# Reading an antibody interface on a bacterial eL8-family protein

Let us begin with the surface the antibody covered: a short loop running into a helix, with a strand tyrosine alongside. The helix started with a proline and an asparagine, presented two glutamates in its middle, and continued into an arginine and two lysines. A binder therefore had to accommodate acidic and basic patches side by side.

This surface belonged to a ribosomal protein eL8/eL30/eS12/Gadd45 domain-containing protein from Bacillota.

The target sequence was: MKSVLNLLGITRKAGKLTLGFTATSLAIKKGRILIVVMTKDSSPNTTEKIERLCKKYQVDIYYLFNQIELGRALGKSNLTVVGVASKEMASTIKKQILSARME

The starting antibody Fv was: VH: QVQLVQSGAEVKKPGASVKVSCKASGYTFTDYTMHWVRQAPGQGLEWMGYILTDYQWPKYNEKFRGKATMTSDTSASTAYMELSSLRSDDTAVYYCARKSDDVDAFPYWGQGTTVTVSS VL: DIVMTQSPSTLSASVGDRVTITCKASQDISNNLAWYQQKPGKAPKLLISDASKLQSGVPSRFSGSGSGTEFTLTISSLQPDDFATYFCQQYKSLPVTFGQGTKLEIK

Computed backbone of the complex, before any changes:
């Protein structure tokens, strides 16, 4: 899973990562998000709202990390949700998540 | 006026399954997530999970994954929870519950469905 | 999971008494706490949300306080209708979790 954090960092540097609930929600609605990564310790309200948006716009959600881990990797103190806006990066990140879970 | 009306009490043998219903009225069913909470005799409350009623997409507390199956029927404004491979420790009262727009706790509860598993 | 611990487990009191029930969270939950009343054979009734916000139709003798890890429910002058079991619940993170309950009995 550490490699997933690194891939998210690369995605941010490429300008293809949304950070936080508001930015990610808006980008989902505009059809720009391919996958969402949400922390396991996200609030119930945030979780339900993002899940509804992702189901509506057919965006896959992955539940990984905690707020401190995700925030630290991306230059924030806390971070609960990010959206990946690159098809190539989304495909790479999905493969890495699935590979790590098979171990 | 929000109302959640659950199906009646069930007595089952170990190994059977049971499907509890929760019929919603007084609001647009697909606008809200439906939660399930259980209470074993003389015990506290345990959150089991919820279902996104508009997409029939469940999210489970890991403790109940594989035991519970949550579904919904939007045409009937009804949420369902099925328990499989019943054991005596599945004996409990099962509640459906709903949040409001401005409260992240549960102001709305069904009356509860008692499931008794006895050999 | 965030563990919610209530004290006392059982409380005996008389009509007119002031009673206090305590709920402790295993980690900081800010004000993401609710209190419920439950009578035998009935569903829980939400009394207080956000640690201190009294719900509509709940008598003003009920109050909640606290933040972070320690919270209290206070009944200022106990009435006969208040003999019940009380639960706290955190909603800071999933899974949402409940305290084990405090049974308030007539003395």
């Amino acid at each position: 899973m550490k490699s997933v954090l690194n891939l998210l960092g690369i995605t941010r540097k490429a300008g293809k990562l949304t950070l936080g609930f508001t930015a990610t929600s808006l980008a989902i609605k505009k059809g720009r998000i391919l996958i969402v990564v949400m922390t396991k310790d996200s609030s119930p309200n945030t979780t339900e709202k993002i899940e509804r948006l992702c189901k509506k716009y057919q965006v896959d959600i992955y539940y990984l990390f905690n707020q401190i881990e995700l925030g630290r990797a991306l230059g924030k103190s806390n971070l609960t949700v990010v959206g990946v806006a690159s098809k190539e990066m989304a495909s790479t990140i999905k493969k890495q998540i699935l590979s790590a879970r098979m171990e | 006026q929000v109302q959640l009306v659950q199906s009646g009490a069930e007595v089952k043998k170990p190994g059977a399954s049971v499907k509890v219903s929760c019929k919603a009225s007084g609001y647009t069913f697909t606008d809200y997530t439906m939660h399930w909470v259980r209470q074993a005799p003389g015990q506290g409350l345990e959150w089991m999970g919820y279902i996104l009623t508009d997409y029939q997409w469940p999210k489970y507390n890991e403790k109940f994954r594989g035991k519970a199956t949550m579904t919904s029927d939007t045409s009937a404004s009804t949420a369902y929870m099925e328990l499989s491979s019943l054991r005596s420790d599945d004996t409990a009262v099962y509640y459906c519950a709903r949040k409001s727009d401005d409260v992240d706790a549960f102001p709305y509860w069904g009356q509860g469905t008692t499931v008794t598993v006895s050999s | 999971d965030i563990v919610m611990t209530q004290s006392p487990s059982t409380l005996s009191a008389s009509v007119g008494d002031r009673v206090t029930i305590t709920c402790k969270a295993s980690q900081d939950i800010s004000n993401n706490l609710a209190w419920y009343q439950q009578k035998p054979g009935k569903a829980p009734k939400l009394l207080i949300s956000d640690a201190s916000k009294l719900q509509s139709g709940v008598p003003s003798r009920f109050s909640g306080s606290g933040s972070g890890t320690e919270f209290t429910l206070t009944i200022s002058s106990l009435q006969p209708d208040d003999f019940a079991t009380y639960f706290c619940q955190q909603y800071k993170s999933l899974p949402v979790t409940f305290g084990q309950g405090t049974k308030l009995e007539i003395k």

Nothing here was measured: the structures were predicted, and every binding outcome was inferred from them. Binder residues carry H: or L: for the heavy or light chain, target residues carry no prefix, and numbering is sequential along each chain. Each round modified the current lead, meaning the best design up to that point.

## Round 1: H:p.Thr33Lys/H:p.Tyr55Glu

With H:p.Thr33Lys/H:p.Tyr55Glu, computed binding went down sharply. In the starting design, H:Thr33 in CDR-H1 hydrogen-bonded to target Glu48 and Arg52, while H:Tyr55 in CDR-H2 lay against target Lys55 and Lys56.

The variant could not be placed reliably on the target, so its contacts were unknown. A long lysine may have crowded the threonine's site, and glutamate, despite its complementary charge, offered no ring for the target lysines to rest on. We cannot separate these effects.

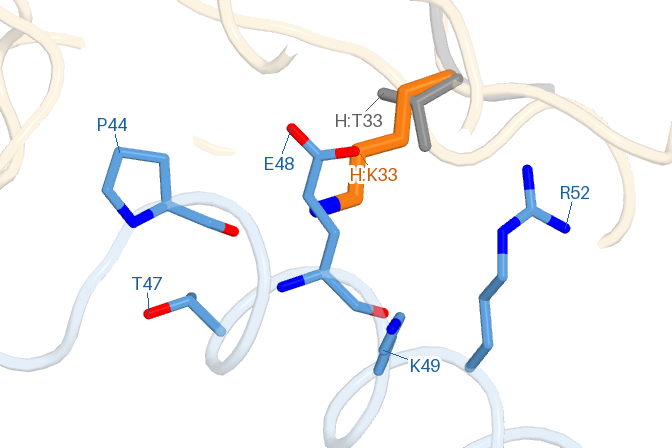
H:p.Thr33Lys is overlaid on the earlier pose, with the old side chain gray, the new one orange, and target residues including Glu48 and Arg52 blue. Here and below, any dashes link polar atoms that lie close in one sampled model; the text counts only contacts that most of the models share.

## Round 2: H:p.Thr33Gln/H:p.Lys99Phe

The pair H:p.Thr33Gln/H:p.Lys99Phe was predicted to bind far worse than the start. Both original residues touched target Glu48, with H:Lys99 in CDR-H3 forming a salt bridge. No dependable complex emerged. Plausibly, phenylalanine deprived the glutamate of a countercharge, while glutamine was too long to reproduce threonine's hydrogen bonds.

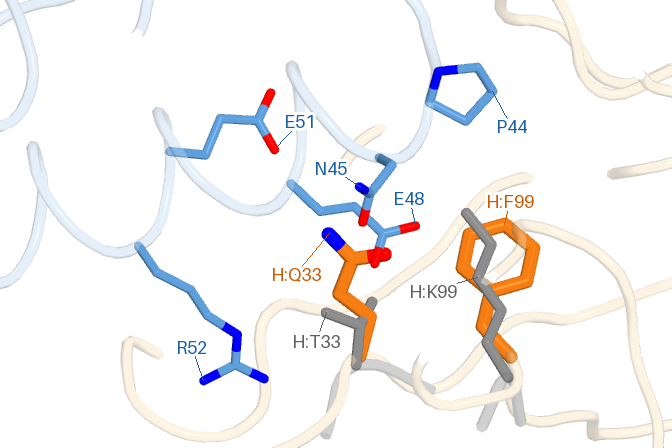
H:p.Thr33Gln/H:p.Lys99Phe is overlaid on the earlier pose near target Asn45, Glu48 and Arg52.

## Round 3: H:p.Thr30Trp/H:p.Thr33Tyr

Predicted affinity decreased steeply with H:p.Thr30Trp/H:p.Thr33Tyr, so the start remained the current lead. H:Thr30 had bonded to target Arg52 through its backbone, something a new side chain could in principle preserve. Two large aromatics, however, may have kept CDR-H1 from approaching the helix. The modelled arrangement was too uncertain to check that idea.

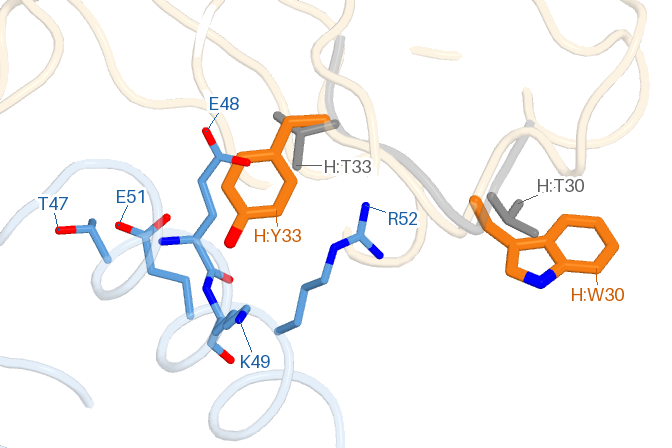
H:p.Thr30Trp/H:p.Thr33Tyr is overlaid on the earlier pose beside target Glu48, Lys49 and Arg52.

## Round 4: H:p.Asp104His

With H:p.Asp104His, computed binding went up sharply, and this variant became the current lead. The CDR-H3 aspartate had simply rested against target Asn45. Histidine covered both Pro44 and Asn45 and hydrogen-bonded to the latter. Its ring probably suited the start of the helix by combining a flat face for the proline with polar nitrogens for the asparagine.

Notice that the wider interface shifted too. The H:Asp102 backbone gained a hydrogen bond to target Asn45, and H:Asp54 settled against Arg52. Meanwhile, H:Thr30 and H:Thr33 lost their hydrogen bonds to target Arg52, and H:His35 lost its bond to Glu48.

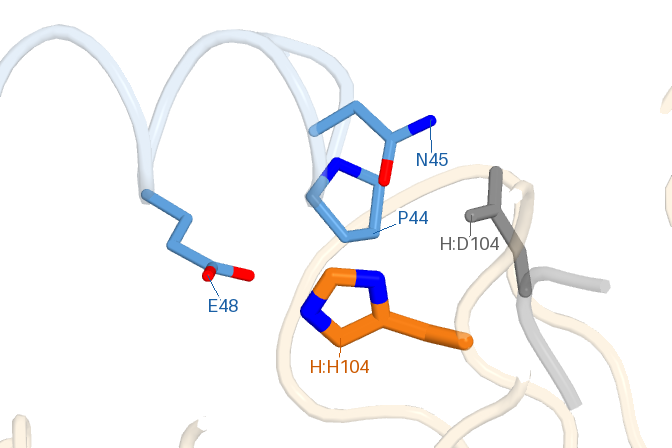
H:p.Asp104His is shown with target Pro44, Asn45 and Glu48, the old binder overlaid on the new pose.

## Round 5: H:p.His104Asn

At the same position, H:p.His104Asn was predicted to bind worse. Asparagine still hydrogen-bonded to target Asn45, but the packing against Pro44 and Asn45 disappeared, as did the backbone bond from H:Asp102. Gains elsewhere, including a bond from H:His35 to target Glu48, did not compensate. This suggested that histidine's shape mattered as well as its polarity, and histidine stayed.

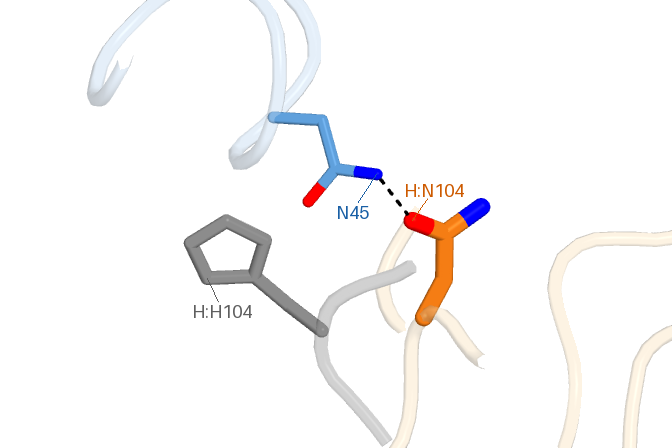
H:p.His104Asn is shown beside target Asn45, the old binder overlaid on the new pose.

## Round 6: H:p.Lys59Thr

Predicted affinity decreased with H:p.Lys59Thr. The CDR-H2 lysine had lain against target Thr47 and formed a salt bridge with Glu51, whereas threonine offered only a hydrogen bond to Glu51. Packing against that glutamate also passed from H:Trp57 to H:Tyr50. A short, neutral side chain apparently could not replace lysine's reach and charge.

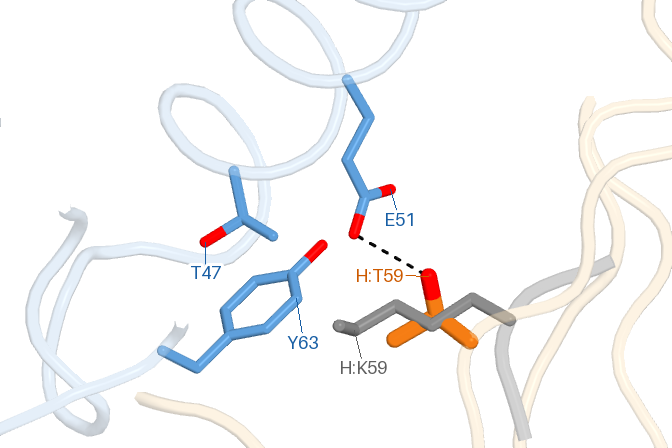
H:p.Lys59Thr appears with target Thr47, Glu51 and Tyr63.

## Round 7: H:p.Tyr50His/H:p.Lys59Arg

Computed binding went down a long way with H:p.Tyr50His/H:p.Lys59Arg. Both positions had engaged target Glu51, the tyrosine by a hydrogen bond and the lysine by a salt bridge. The variant had no trustworthy placement. Arginine preserved the charge, so the trouble may have been its bulkier tip, histidine's shorter reach, or both.

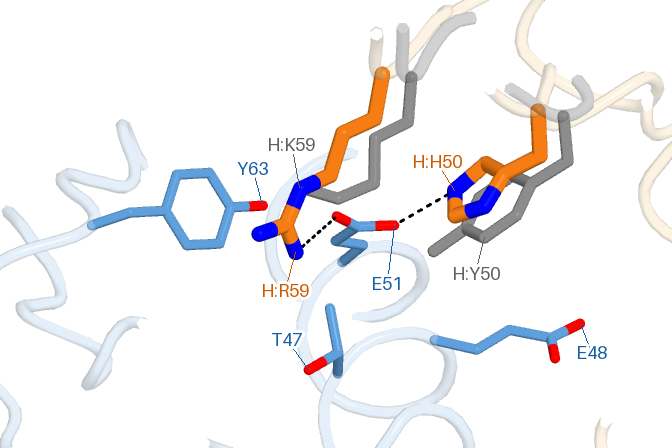
H:p.Tyr50His/H:p.Lys59Arg appears with target Thr47, Glu48, Glu51 and Tyr63.

## Round 8: L:p.Lys92Ile

In the light chain, L:p.Lys92Ile was predicted to bind worse. At this CDR-L3 position, lysine and isoleucine alike only grazed target Ser42, Ser43 and Pro44. Across the interface, H:Asp54 lost its packing against target Arg52, but the local contacts did not explain the result.

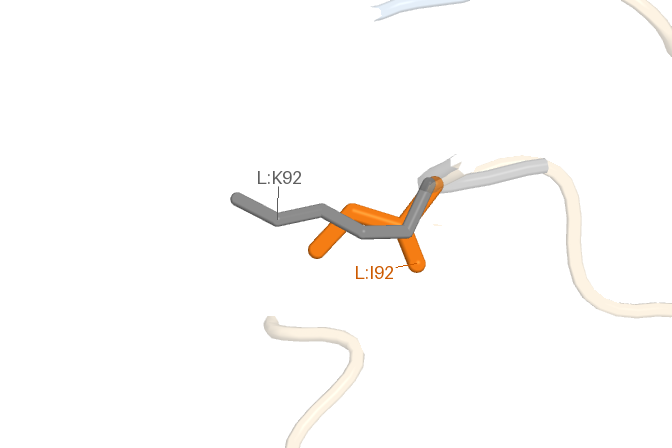
L:p.Lys92Ile is shown with no target residue close enough to draw.

## Round 9: H:p.Tyr50Asn

With H:p.Tyr50Asn alone, predicted affinity decreased greatly. The tyrosine had hydrogen-bonded to target Glu51, and without it the complex became uncertain. Asparagine can also donate hydrogen bonds, but it probably could neither span the distance nor fill the space left by the ring.

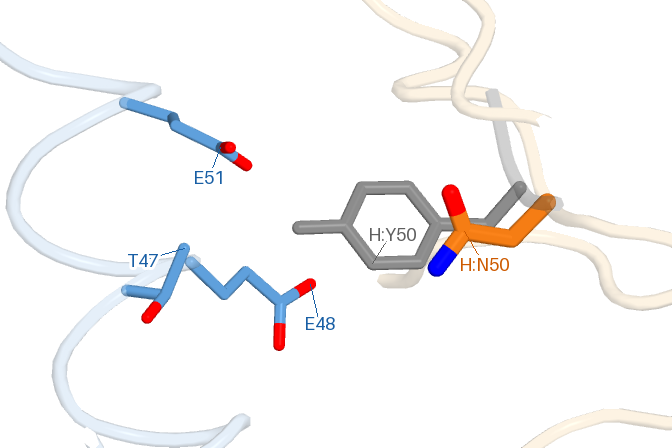
H:p.Tyr50Asn appears with target Thr47, Glu48 and Glu51.

## Round 10: L:p.Val96Leu

Predicted affinity increased with L:p.Val96Leu, which joined H:His104 in the current lead. Valine in CDR-L3 had made no consistent target contact, while the longer leucine just reached Pro44. A little more nonpolar surface beside the proline may have helped, although so faint a contact was thin evidence.

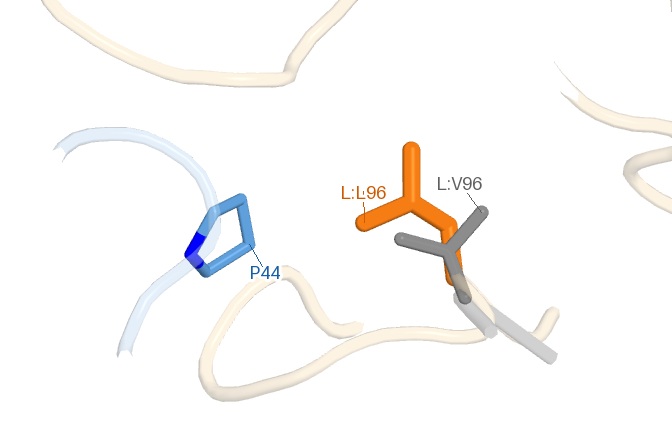
L:p.Val96Leu is shown beside target Pro44.

## Round 11: H:p.Tyr50Asn/H:p.Tyr55Asp

The combination H:p.Tyr50Asn/H:p.Tyr55Asp was predicted to bind much worse. It removed one tyrosine bonded to target Glu51 and another resting on Lys55 and Lys56, and gave no reliable complex. Because H:p.Tyr50Asn had already been very costly alone, we cannot say what the aspartate contributed.

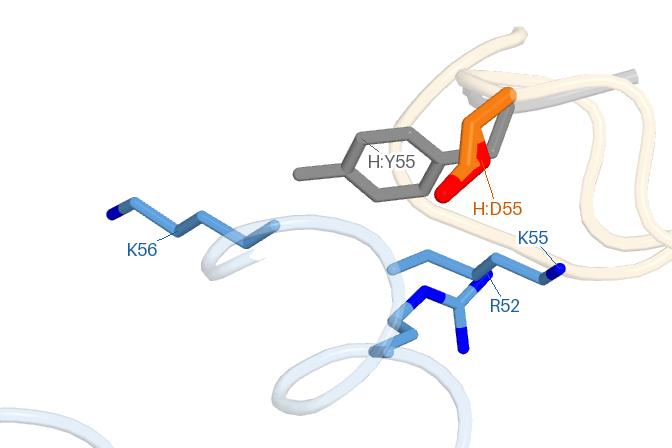
H:p.Tyr55Asp is overlaid on the earlier pose near target Arg52, Lys55 and Lys56.

## Round 12: H:p.Asp31Thr/L:p.Leu94Trp

Computed binding went down steeply with H:p.Asp31Thr/L:p.Leu94Trp. H:Asp31 and its replacement both merely brushed target Arg52. L:Trp94 kept leucine's packing against target Pro44 and Thr47 and even added a hydrogen bond to Thr47, so the contacts did not account for the drop. Tryptophan's bulk or the loss of negative charge near the arginine might have been responsible.

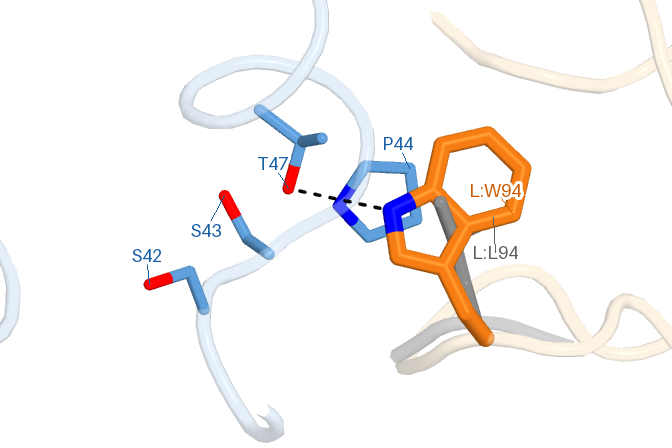
L:p.Leu94Trp appears with target Ser42, Ser43, Pro44 and Thr47.

## Round 13: H:p.Leu52Asn

With H:p.Leu52Asn, predicted affinity decreased sharply. The CDR-H2 leucine had nestled against target Glu51 and Arg52, and the variant could not be positioned with confidence. Remember that charged residues have hydrocarbon stems. Leucine probably covered those stems in a way that polar asparagine could not.

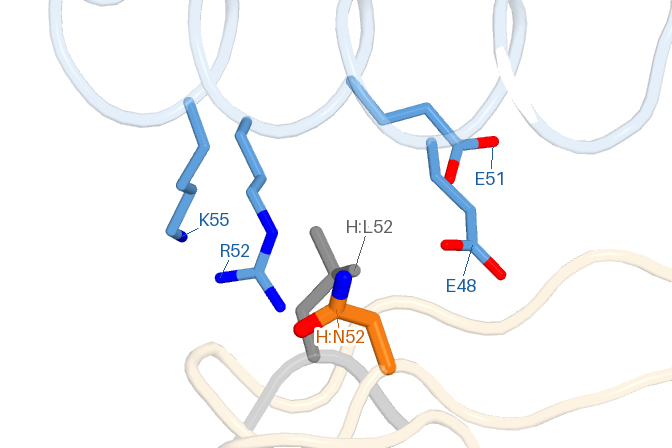
H:p.Leu52Asn appears with target Glu48, Glu51, Arg52 and Lys55.

## Round 14: H:p.Thr53Val/L:p.Ser93Gln

The pair H:p.Thr53Val/L:p.Ser93Gln was predicted to bind better, and both substitutions entered the current lead. Neither H:Thr53 nor H:Val53 touched the target consistently, and L:Gln93 skimmed target Asp41, Ser42 and Pro44 as serine had. The contacts left the gain unexplained, and neither substitution could be credited alone.

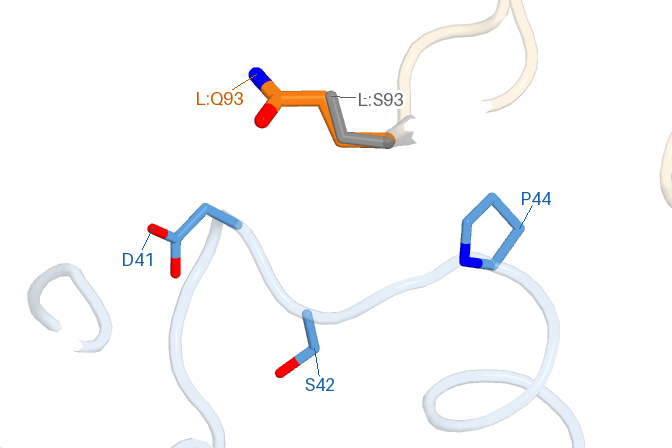
L:p.Ser93Gln is shown near target Asp41, Ser42 and Pro44.

## Round 15: H:p.Trp57Phe/H:p.His104Lys

Computed binding went down with H:p.Trp57Phe/H:p.His104Lys, and neither substitution was kept. Phenylalanine retained tryptophan's packing against target Glu51 and Lys55. H:His104 had covered target Pro44 and Asn45 and by now hydrogen-bonded to both Asn45 and Glu48, whereas lysine hardly reached Asn45.

The H:Asp102 backbone bond also vanished, although H:Thr33 and H:Lys99 gained hydrogen bonds. Losing histidine was a plausible cause, consistent with round 5, but the smaller ring of H:Phe57 may have contributed.

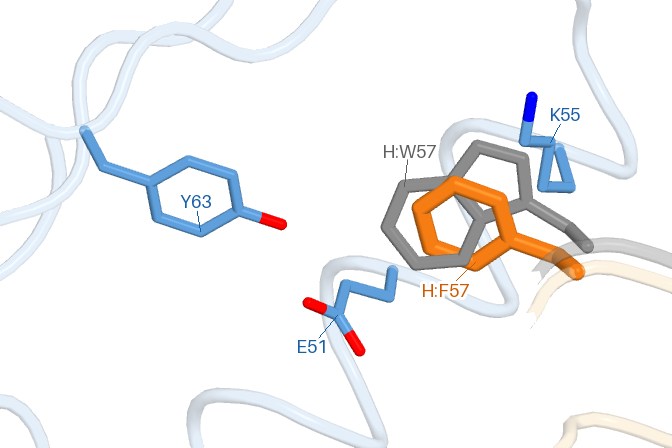
H:p.Trp57Phe appears with target Glu51, Lys55 and Tyr63.

## The resulting design

The best design carried H:p.Thr53Val/H:p.Asp104His/L:p.Ser93Gln/L:p.Val96Leu. It was predicted to bind far better than the start, with a confidently modelled interface.

Its sequence was: VH: QVQLVQSGAEVKKPGASVKVSCKASGYTFTDYTMHWVRQAPGQGLEWMGYILVDYQWPKYNEKFRGKATMTSDTSASTAYMELSSLRSDDTAVYYCARKSDDVHAFPYWGQGTTVTVSS VL: DIVMTQSPSTLSASVGDRVTITCKASQDISNNLAWYQQKPGKAPKLLISDASKLQSGVPSRFSGSGSGTEFTLTISSLQPDDFATYFCQQYKQLPLTFGQGTKLEIK

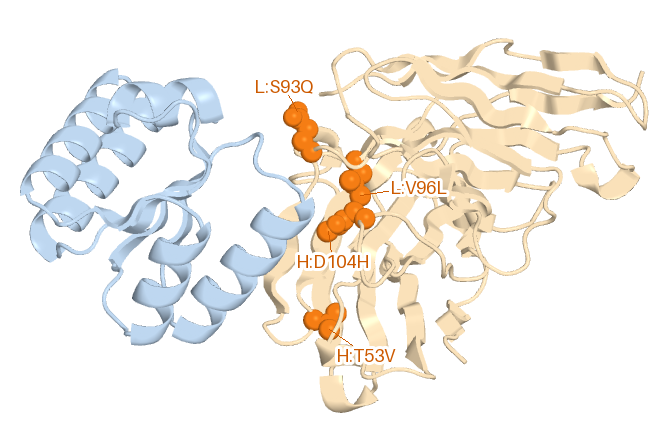
The whole complex shows the target in pale blue and the binder in pale orange, with side chains that differ from the start as orange spheres.

## What this target wanted from a binder

So what should we take away? Around target Pro44 and Asn45, the predictions favored H:His104, a ring that both packed and hydrogen-bonded, supported by the H:Asp102 backbone. They also favored aliphatic side chains nearby, with L:Leu94 against target Pro44 and Thr47 and L:Leu96 at the proline's edge.

Along the helix, CDR-H2 carried much of the interface. The favored partners for target Glu51 were a long aromatic hydrogen-bond donor at H:Tyr50, a positive charge at H:Lys59 and a hydrophobic side chain at H:Leu52. In the best design, H:Lys59 also bonded to target Tyr63, H:Asp54 paired with Arg52, H:Tyr55 covered Lys55 and Lys56, H:Trp57 lay across Glu51 and Lys55, and the small H:Thr33 sat against Glu48.

The predictions argued against short polar replacements for H:Tyr50, H:Leu52, H:Lys59 and H:His104. Larger residues in place of H:Thr33 or L:Leu94 and acids in place of H:Tyr55 also fared poorly, though these were seen only alongside other substitutions. Even on this highly charged surface, the predictions favored side chains that combined polar contacts with close packing.